User: How can a binder suit a surface where charged side chains, aromatic rings and exposed backbone lie side by side? The target is an ArsR/SmtB family transcription factor from Terribacillus saccharophilus, and the design is a helical minibinder of 94 residues.

Target: MHLTNKLHVEKTTKCLRLLSDPTRLMILKLVQKQAYCVCQFVDMFDTSQPAISQHLRKLKNAGMLHEEKRGQWRFFSINDEFEGKDLVISILDQLDENDPVFQTIKKKECPVDCN

Starting design: DERRRRRYRRRRLLRRIYYKIRLILRLLSSFSDRRQKRQIINYLFRILDKIERLGEEEEDEDEYLELLEDLLFQLENAYQYLMYKLRRRRRRRR

Backbone model:
Amino acid sequence: MHLTNKLHVEKTTKCLRLLSDPTRLMILKLVQKQAYCVCQFVDMFDTSQPAISQHLRKLKNAGMLHEEKRGQWRFFSINDEFEGKDLVISILDQLDENDPVFQTIKKKECPVDCN
Amino acid sequence: DERRRRRYRRRRLLRRIYYKIRLILRLLSSFSDRRQKRQIINYLFRILDKIERLGEEEEDEDEYLELLEDLLFQLENAYQYLMYKLRRRRRRRR
């Protein structure tokens, strides 16, 4: 059953509510391509650390984020499997990677020396 | 029994939460970004108030334990952010 990823109405609604926030939407797009730590998000979105942490909590509690420790730093990437992944990925795939909003936040990305 | 295991887990989580808060407060004393410092301090007060209020209610212990895990997650993020910023500042100054 490799093509059956249908969702209940409730789960679909929860996924859409999570992705309707611009910051959470962009976090998911970023972590689709590579892992990031909380400090990089704070720099990229130029917002408070508690605000970023609350976004990460919501995504983590929905099962969307994978956490791993690299040295002393915790990094977040998109989880391999979670309920609603096909829907979320299809939404993320609609985003224009050349959108200036992504260029603006990527310019603020700080390096994390964890290697 | 089950109730004893939950009480033990509750105490352990609370100890870790308060310990992490103390570490964060120490790091904040040398942190120079006043806006971020204020936001993190305000958030710490909200955490403490929430723990006190919900700890007085005899609600579903599993929901309270889940709340404590969420708070610890957020505290770990704050700690890591402060550690990163303070390390980065030291490297620039040598």
């Amino acid at each position: 059953m490799h093509l059956t990823n249908k969702l209940h109405v409730e789960k679909t609604t929860k996924c859409l509510r999570l992705l309707s926030d611009p910051t959470r939407l962009m976090i998911l797009k970023l972590v689709q391509k590579q892992a990031y730590c909380v400090c990089q998000f704070v720099d990229m979105f130029d917002t408070s650390q508690p605000a970023i942490s609350q976004h990460l909590r919501k995504l983590k509690n929905a099962g969307m984020l994978h956490e791993e420790k690299r040295g002393q730093w915790r990094f977040f990437s998109i989880n391999d499997e979670f309920e609603g992944k096909d829907l979320v990925i299809s939404i993320l795939d609609q985003l224009d990677e050349n959108d200036p909003v992504f260029q603006t936040i990527k310019k603020k990305e700080c390096p994390v020396d964890c290697n | 029994d089950e109730r004893r295991r939950r009480r033990y887990r509750r105490r352990r989580l609370l100890r870790r939460i308060y310990y992490k808060i103390r570490l964060i407060l120490r790091l904040l004393s040398s942190f120079s970004d006043r806006r971020q410092k204020r936001q993190i301090i305000n958030y710490l007060f909200r955490i403490l108030d929430k723990i006190e209020r919900l700890g007085e209610e005899e609600e579903d212990e599993d929901e309270y334990l889940e709340l404590l895990e969420d708070l610890l997650f957020q505290l770990e993020n704050a700690y890591q952010y402060l550690m990163y910023k303070l390390r980065r500042r030291r490297r620039r100054r040598r």

Advisor: It has to fit the nonpolar patches while giving partners to the polar groups it shields from water. All structures and outcomes here are computed, not measured by experiment. Each step compares one binder mutation with the parent sequence, the best design so far.

User: Can Q80L be regarded as beneficial for engaging the target?

Advisor: No, it is predicted to be detrimental. Gln80, in binder helix 3, lies against target Trp73 and Arg74 and hydrogen-bonds to the Arg74 backbone. Leucine keeps the packing but cannot make that bond, the likely cause. Binder Phe73 also loses touch with target Arg74.

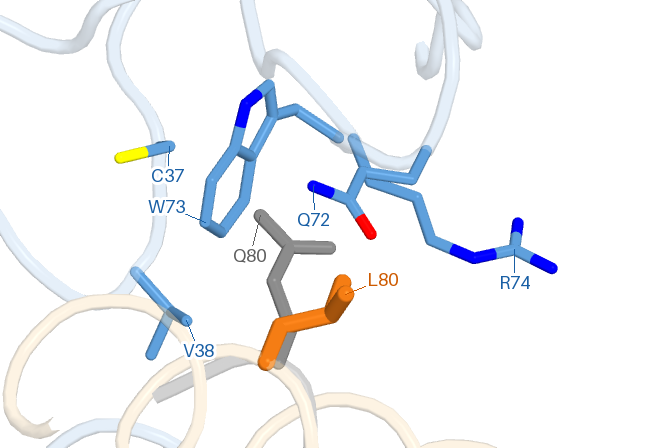
Q80L, with the old side chain gray, the new one orange, and target residues including Trp73 and Arg74 blue. Only one of the repeated predictions is pictured each time, with dashes for its possible hydrogen bonds; the text follows the consensus of the predictions, so the two can differ.

User: Does Y84E undermine what the parent sequence already does well?

Advisor: Yes, it severely undermines predicted binding. Tyr84 in helix 3 touches target Cys39, Trp73, Cys110 and Val112, and hydrogen-bonds to the Pro111 backbone. Glutamate retains only Cys39, which suggests that a smaller, charged side chain cannot cover this largely nonpolar patch.

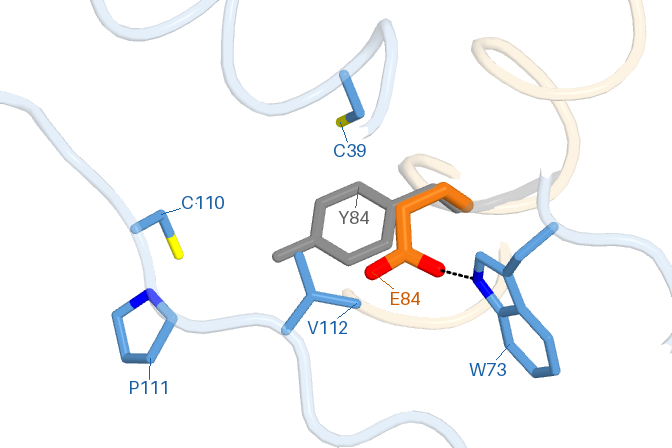
Y84E beside target Cys39, Trp73, Cys110, Pro111 and Val112.

User: Hypothetically, would R87A make binding worse or better?

Advisor: Neither, by prediction. Arg87 in helix 3 rests against target Trp73, whereas alanine makes no lasting contact, and binder Phe73 loses target Arg74. Both contacts appear dispensable, but with no gain the parent sequence stays.

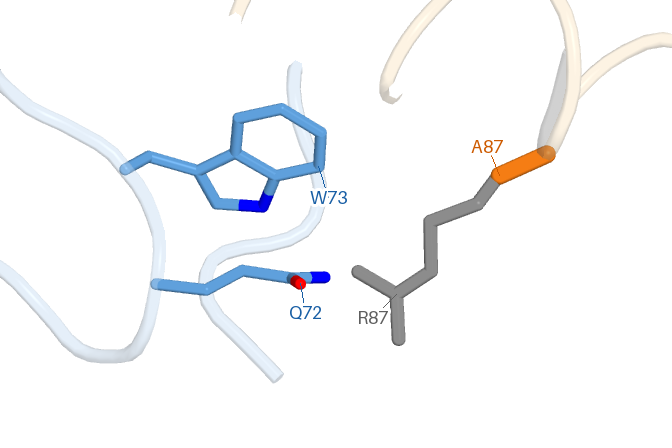
R87A near target Gln72 and Trp73.

User: For E76Q, what is the direction of any change in binding?

Advisor: Essentially no change is predicted. Glutamate and glutamine at this helix 3 position both lie against target Arg74, although binder Phe73 again loses that arginine. Glu76 has no modelled salt bridge, which may be why removing its charge matters little.

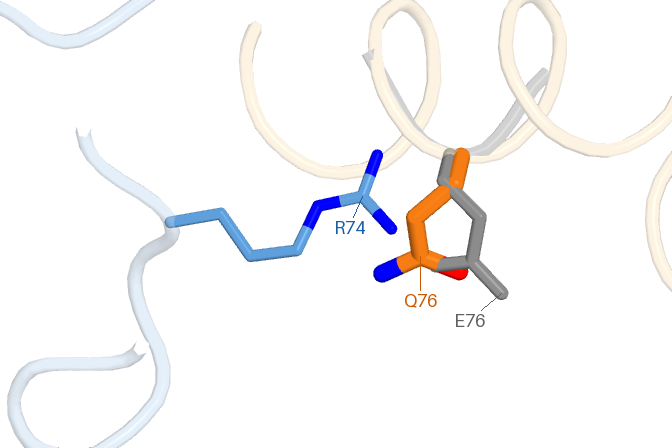
E76Q next to target Arg74.

User: Is binding preserved in the D70I variant?

Advisor: No, predicted binding is reduced. Asp70 in helix 3 forms a salt bridge with target Arg57 and a hydrogen bond with target Asn61. Isoleucine still touches Arg57 but offers neither polar interaction, and packing alone seems a poor substitute.

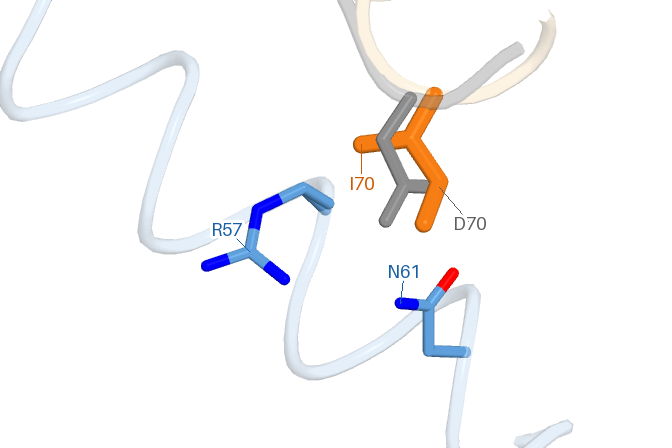
D70I with target Arg57 and Asn61.

User: Can Y43R be considered beneficial?

Advisor: No, it is predicted to be highly detrimental. Tyr43 in helix 2 sits against target Pro50. Arginine keeps that contact and hydrogen-bonds to target Gln49, while binder Tyr84 gains a bond to target Asp43. However, binder Gln36 loses its packing on target Ser48 and its bonds to the Thr47 and Gln49 backbone. That disruption plausibly outweighs the new bonds.

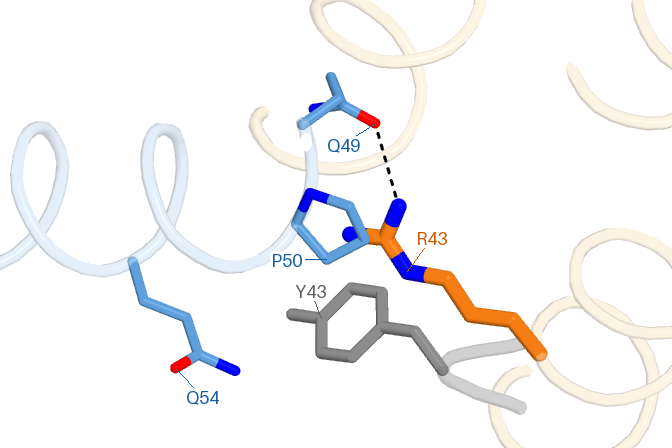
Y43R near target Gln49, Pro50 and Gln54.

User: Does F73Y undermine the strengths of the parent sequence?

Advisor: Yes, the predicted loss is large. Phe73 in helix 3 nestles among target Leu56, Arg57, Lys60, Arg74 and Phe76. Tyrosine keeps the arginines and hydrogen-bonds to target Glu67, but leaves Leu56, Lys60 and Phe76. Binder Asp70 also loses its bond to target Asn61. Accommodating the hydroxyl apparently draws the ring out of its nonpolar seat.

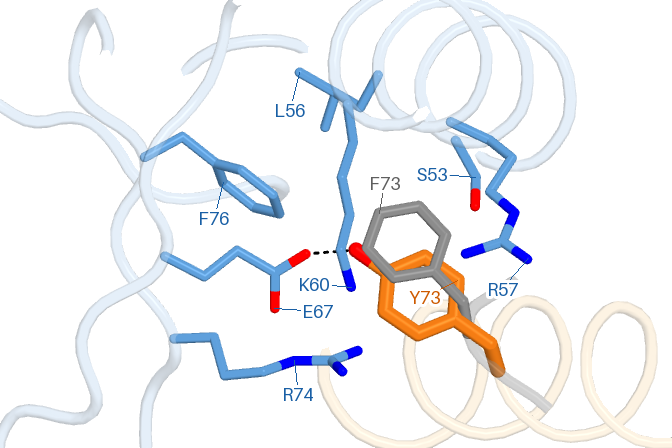
F73Y among target Leu56, Arg57, Lys60, Glu67, Arg74 and Phe76.

User: Would F73L make this a worse binder or a better one?

Advisor: Far worse, by prediction. With leucine replacing the ring that reaches target Leu56 and Phe76, no reliable bound arrangement emerges, so its contacts cannot be described. The inference is that hydrophobicity is insufficient without phenylalanine's size and flat shape.

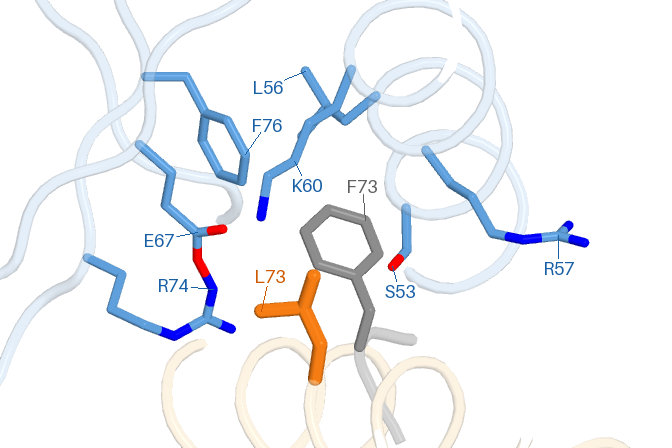
F73L with surrounding target residues, including Leu56, Lys60 and Phe76.

User: Which way does binding move with Y43L, if at all?

Advisor: Predicted binding stays about level. Leucine takes over the tyrosine's contact with target Pro50, while binder Asn77 gains packing on target Ser53 and binder Phe73 loses target Arg74. Considered alongside the arginine variant, this suggests that position 43 needs an uncharged packing surface, aromatic or otherwise. The parent sequence keeps Tyr43.

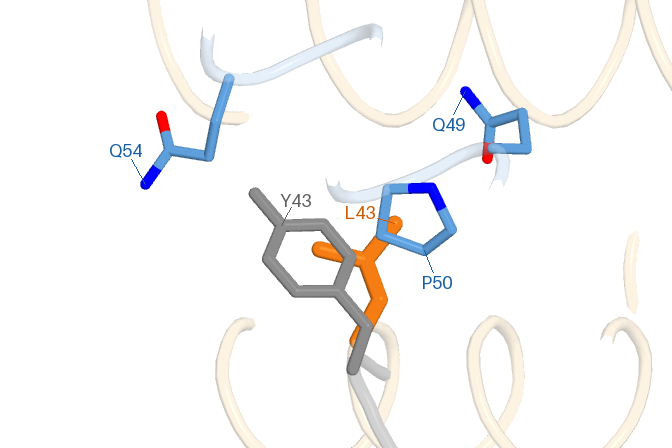
Y43L beside target Gln49, Pro50 and Gln54.

User: Does the N77G variant preserve binding?

Advisor: No, computed binding is greatly reduced. Asn77 in helix 3 touches target Val38 and hydrogen-bonds to Ser53, whereas glycine only grazes the surface. Elsewhere, the binder's Phe73 backbone gains a bond to target Arg74, binder Gln74 shifts from target Arg57 to Gln54, and binder Tyr84 loses target Cys110. The missing side chain probably matters, as may glycine's tendency to loosen helices.

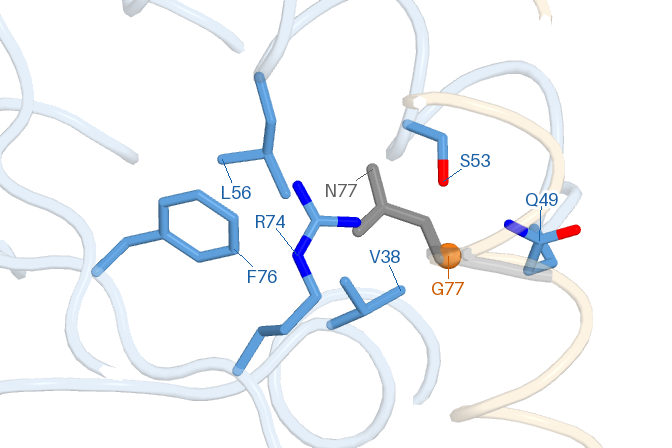
N77G near target Val38, Gln49, Ser53 and Arg74.

User: Is D70V beneficial for engaging the target?

Advisor: No, it is computed to be detrimental. Like isoleucine, valine touches target Arg57 but gives up the salt bridge and the hydrogen bond to target Asn61. Two nonpolar side chains of different sizes fare alike, pointing to lost polarity as the problem.

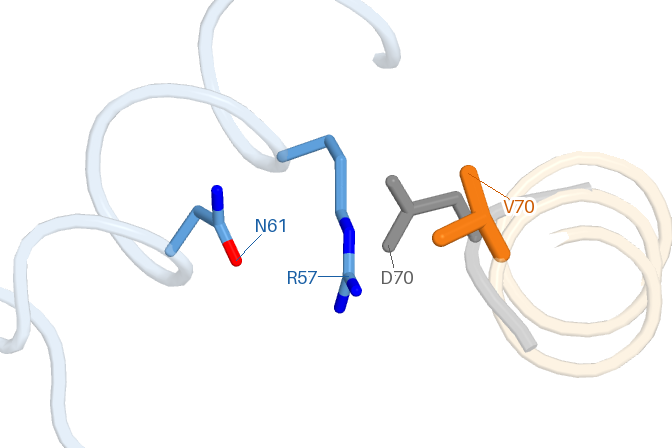
D70V alongside target Arg57 and Asn61.

User: Does Q74Y undermine what the parent sequence achieves?

Advisor: Yes, it weakens predicted binding. Gln74 in helix 3 lies against target Arg57. Tyrosine adds target Ser53 and Gln54, while binder Phe73 loses target Arg74. These contacts do not readily explain the decline, though a bulky ring may suit this polar patch poorly.

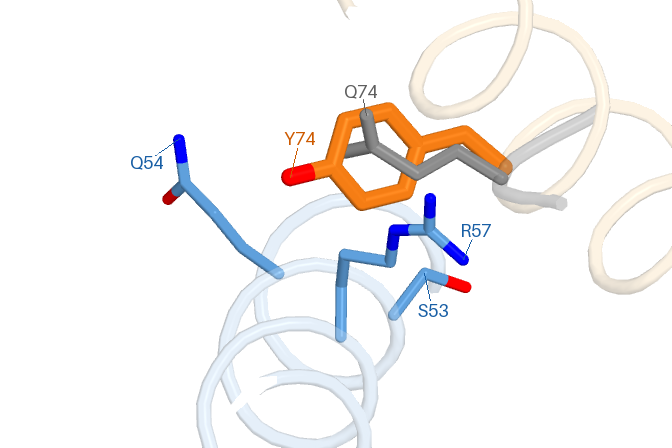
Q74Y with target Ser53, Gln54 and Arg57.

User: Hypothetically, is binding worse or better with I40V?

Advisor: Much worse in the predictions. Ile40 in helix 2 meets target Gln49 and Pro50, but valine, one carbon smaller, holds neither. Binder Gln36 also loses its grip on target Thr47, Ser48 and Gln49. New bonds from binder Tyr84 to target Asp43 and binder Arg87 to the target's Asn115 backbone do not compensate. Isoleucine's reach seems to keep helix 2 seated.

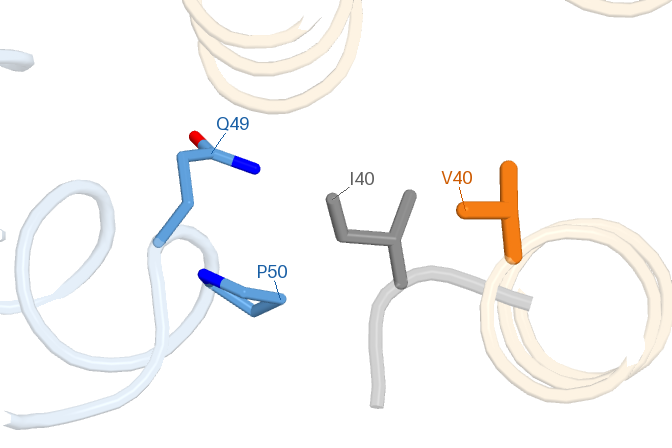
I40V next to target Gln49 and Pro50.

User: For F73Q, what direction does any change in binding take?

Advisor: Downward: predicted binding deteriorates sharply. Glutamine replaces the ring beside target Leu56 and Phe76 with a flexible polar amide, and the complex cannot be modelled with confidence. With tyrosine and leucine also faring badly, this pocket appears selective for both shape and nonpolar character.

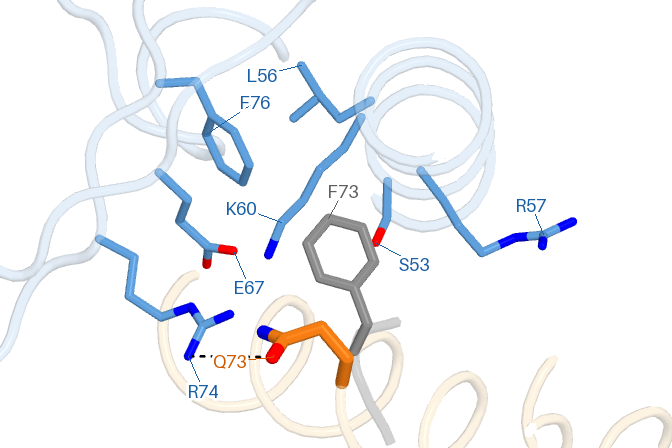
F73Q amid target Leu56, Arg57, Lys60, Arg74 and Phe76.

User: Is binding preserved with Q80E?

Advisor: It is predicted to be preserved and improved. Glutamate keeps glutamine's packing on target Trp73 and Arg74 and the bond to the Arg74 backbone, then adds a salt bridge to that arginine. Binder Phe73 loses its Arg74 contact. Unlike leucine, glutamate retains the polar fit, and its complementary charge probably supplies the gain. Q80E is carried into the parent sequence.

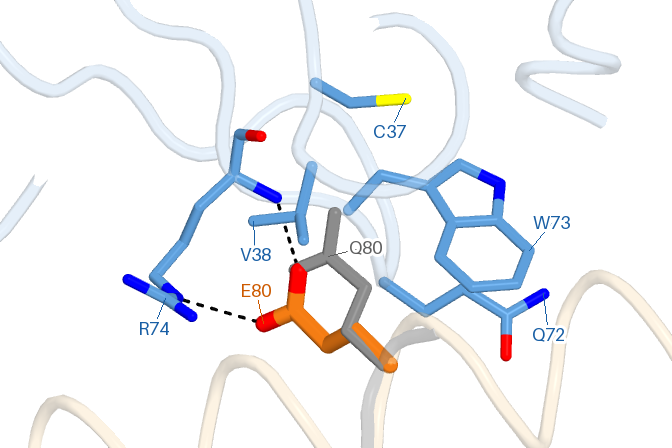
Q80E near target Gln72, Trp73 and Arg74.

User: Can M83V be regarded as beneficial to this new parent sequence?

Advisor: No, it is predicted to be inconsequential. Met83 in helix 3 leans on target Trp73, and so does valine. Either nonpolar side chain seems adequate, and methionine stays.

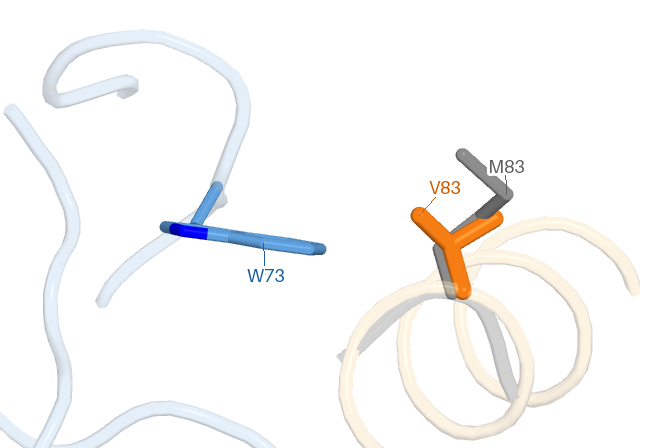
M83V beside target Trp73.

User: Does R4A undermine the parent sequence?

Advisor: No, it keeps pace in the predictions. Neither arginine nor alanine at this helix 1 position makes a persistent target contact, so there is presumably little to gain or lose at the interface. Arg4 stays.

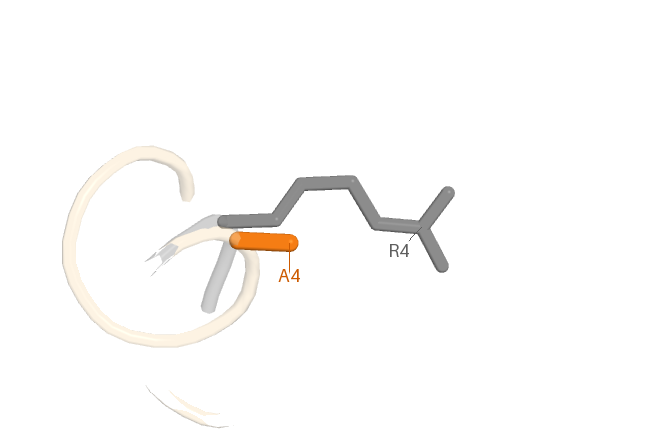
R4A, with no target residue close enough to be drawn.

User: Would Q74D make binding worse or better?

Advisor: Better, by prediction. Where glutamine only rests against target Arg57, aspartate adds a salt bridge to it and a hydrogen bond to target Ser53. Binder Asp70 gives up its own salt bridge with Arg57, so the charge pairing changes hands. A short acid seems to fit this polar patch better than glutamine or tyrosine. Q74D joins the parent sequence.

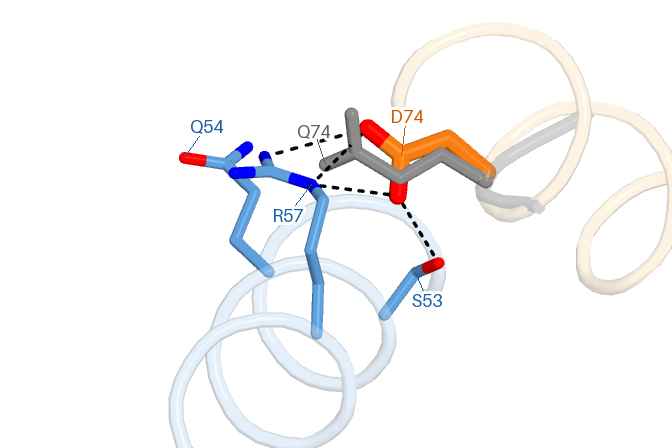
Q74D alongside target Ser53, Gln54 and Arg57.

User: Which design is best overall?

Advisor: The one carrying Q74D and Q80E. Its predicted binding is far better than that of the starting design, and its interface is modelled with confidence.

Final design: DERRRRRYRRRRLLRRIYYKIRLILRLLSSFSDRRQKRQIINYLFRILDKIERLGEEEEDEDEYLELLEDLLFDLENAYEYLMYKLRRRRRRRR

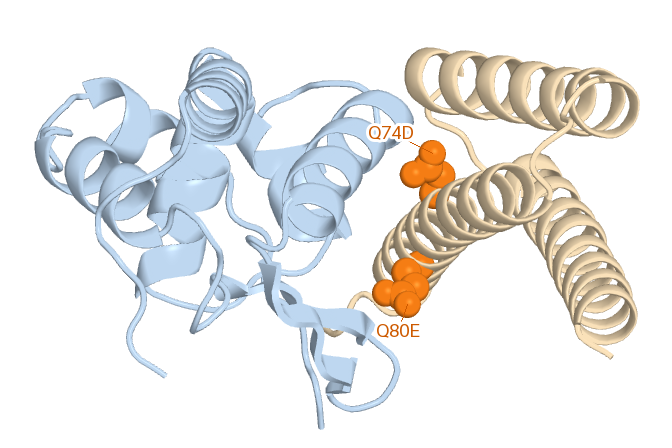
The whole final complex, with the target pale blue, the binder pale orange, and the Q74D and Q80E side chains as orange spheres.

User: What does this target want from a binder?

Advisor: The predictions favor closely fitted nonpolar anchors with acids placed beside the target's arginines. On binder helix 3, that means Asp74 facing target Arg57 and Ser53, and Glu80 facing target Arg74. Asp70 is preferred to branched nonpolar residues and still bonds to target Asn61 in the final design. Placement appears to count more than net charge, since neutralizing binder Glu76 changes little.

The favored anchors on that helix are Phe73 in the pocket by target Leu56 and Phe76, Tyr84 across the patch around target Cys39 and Trp73, and the polar Asn77 at target Ser53. On helix 2, the predictions favor Ile40 and an uncharged packing residue, tyrosine or leucine, at position 43, with binder Gln36 holding the target backbone. Binder positions 4, 83 and 87 tolerate the substitutions tried.

The predictions argue against replacing Phe73, shortening Ile40, putting arginine at 43 or glutamate at 84, and using glycine at 77, tyrosine at 74 or leucine at 80. Extra hydrogen bonds do not rescue variants that lose an anchor's packing, whereas both favored mutations keep their own packing and add a complementary charge.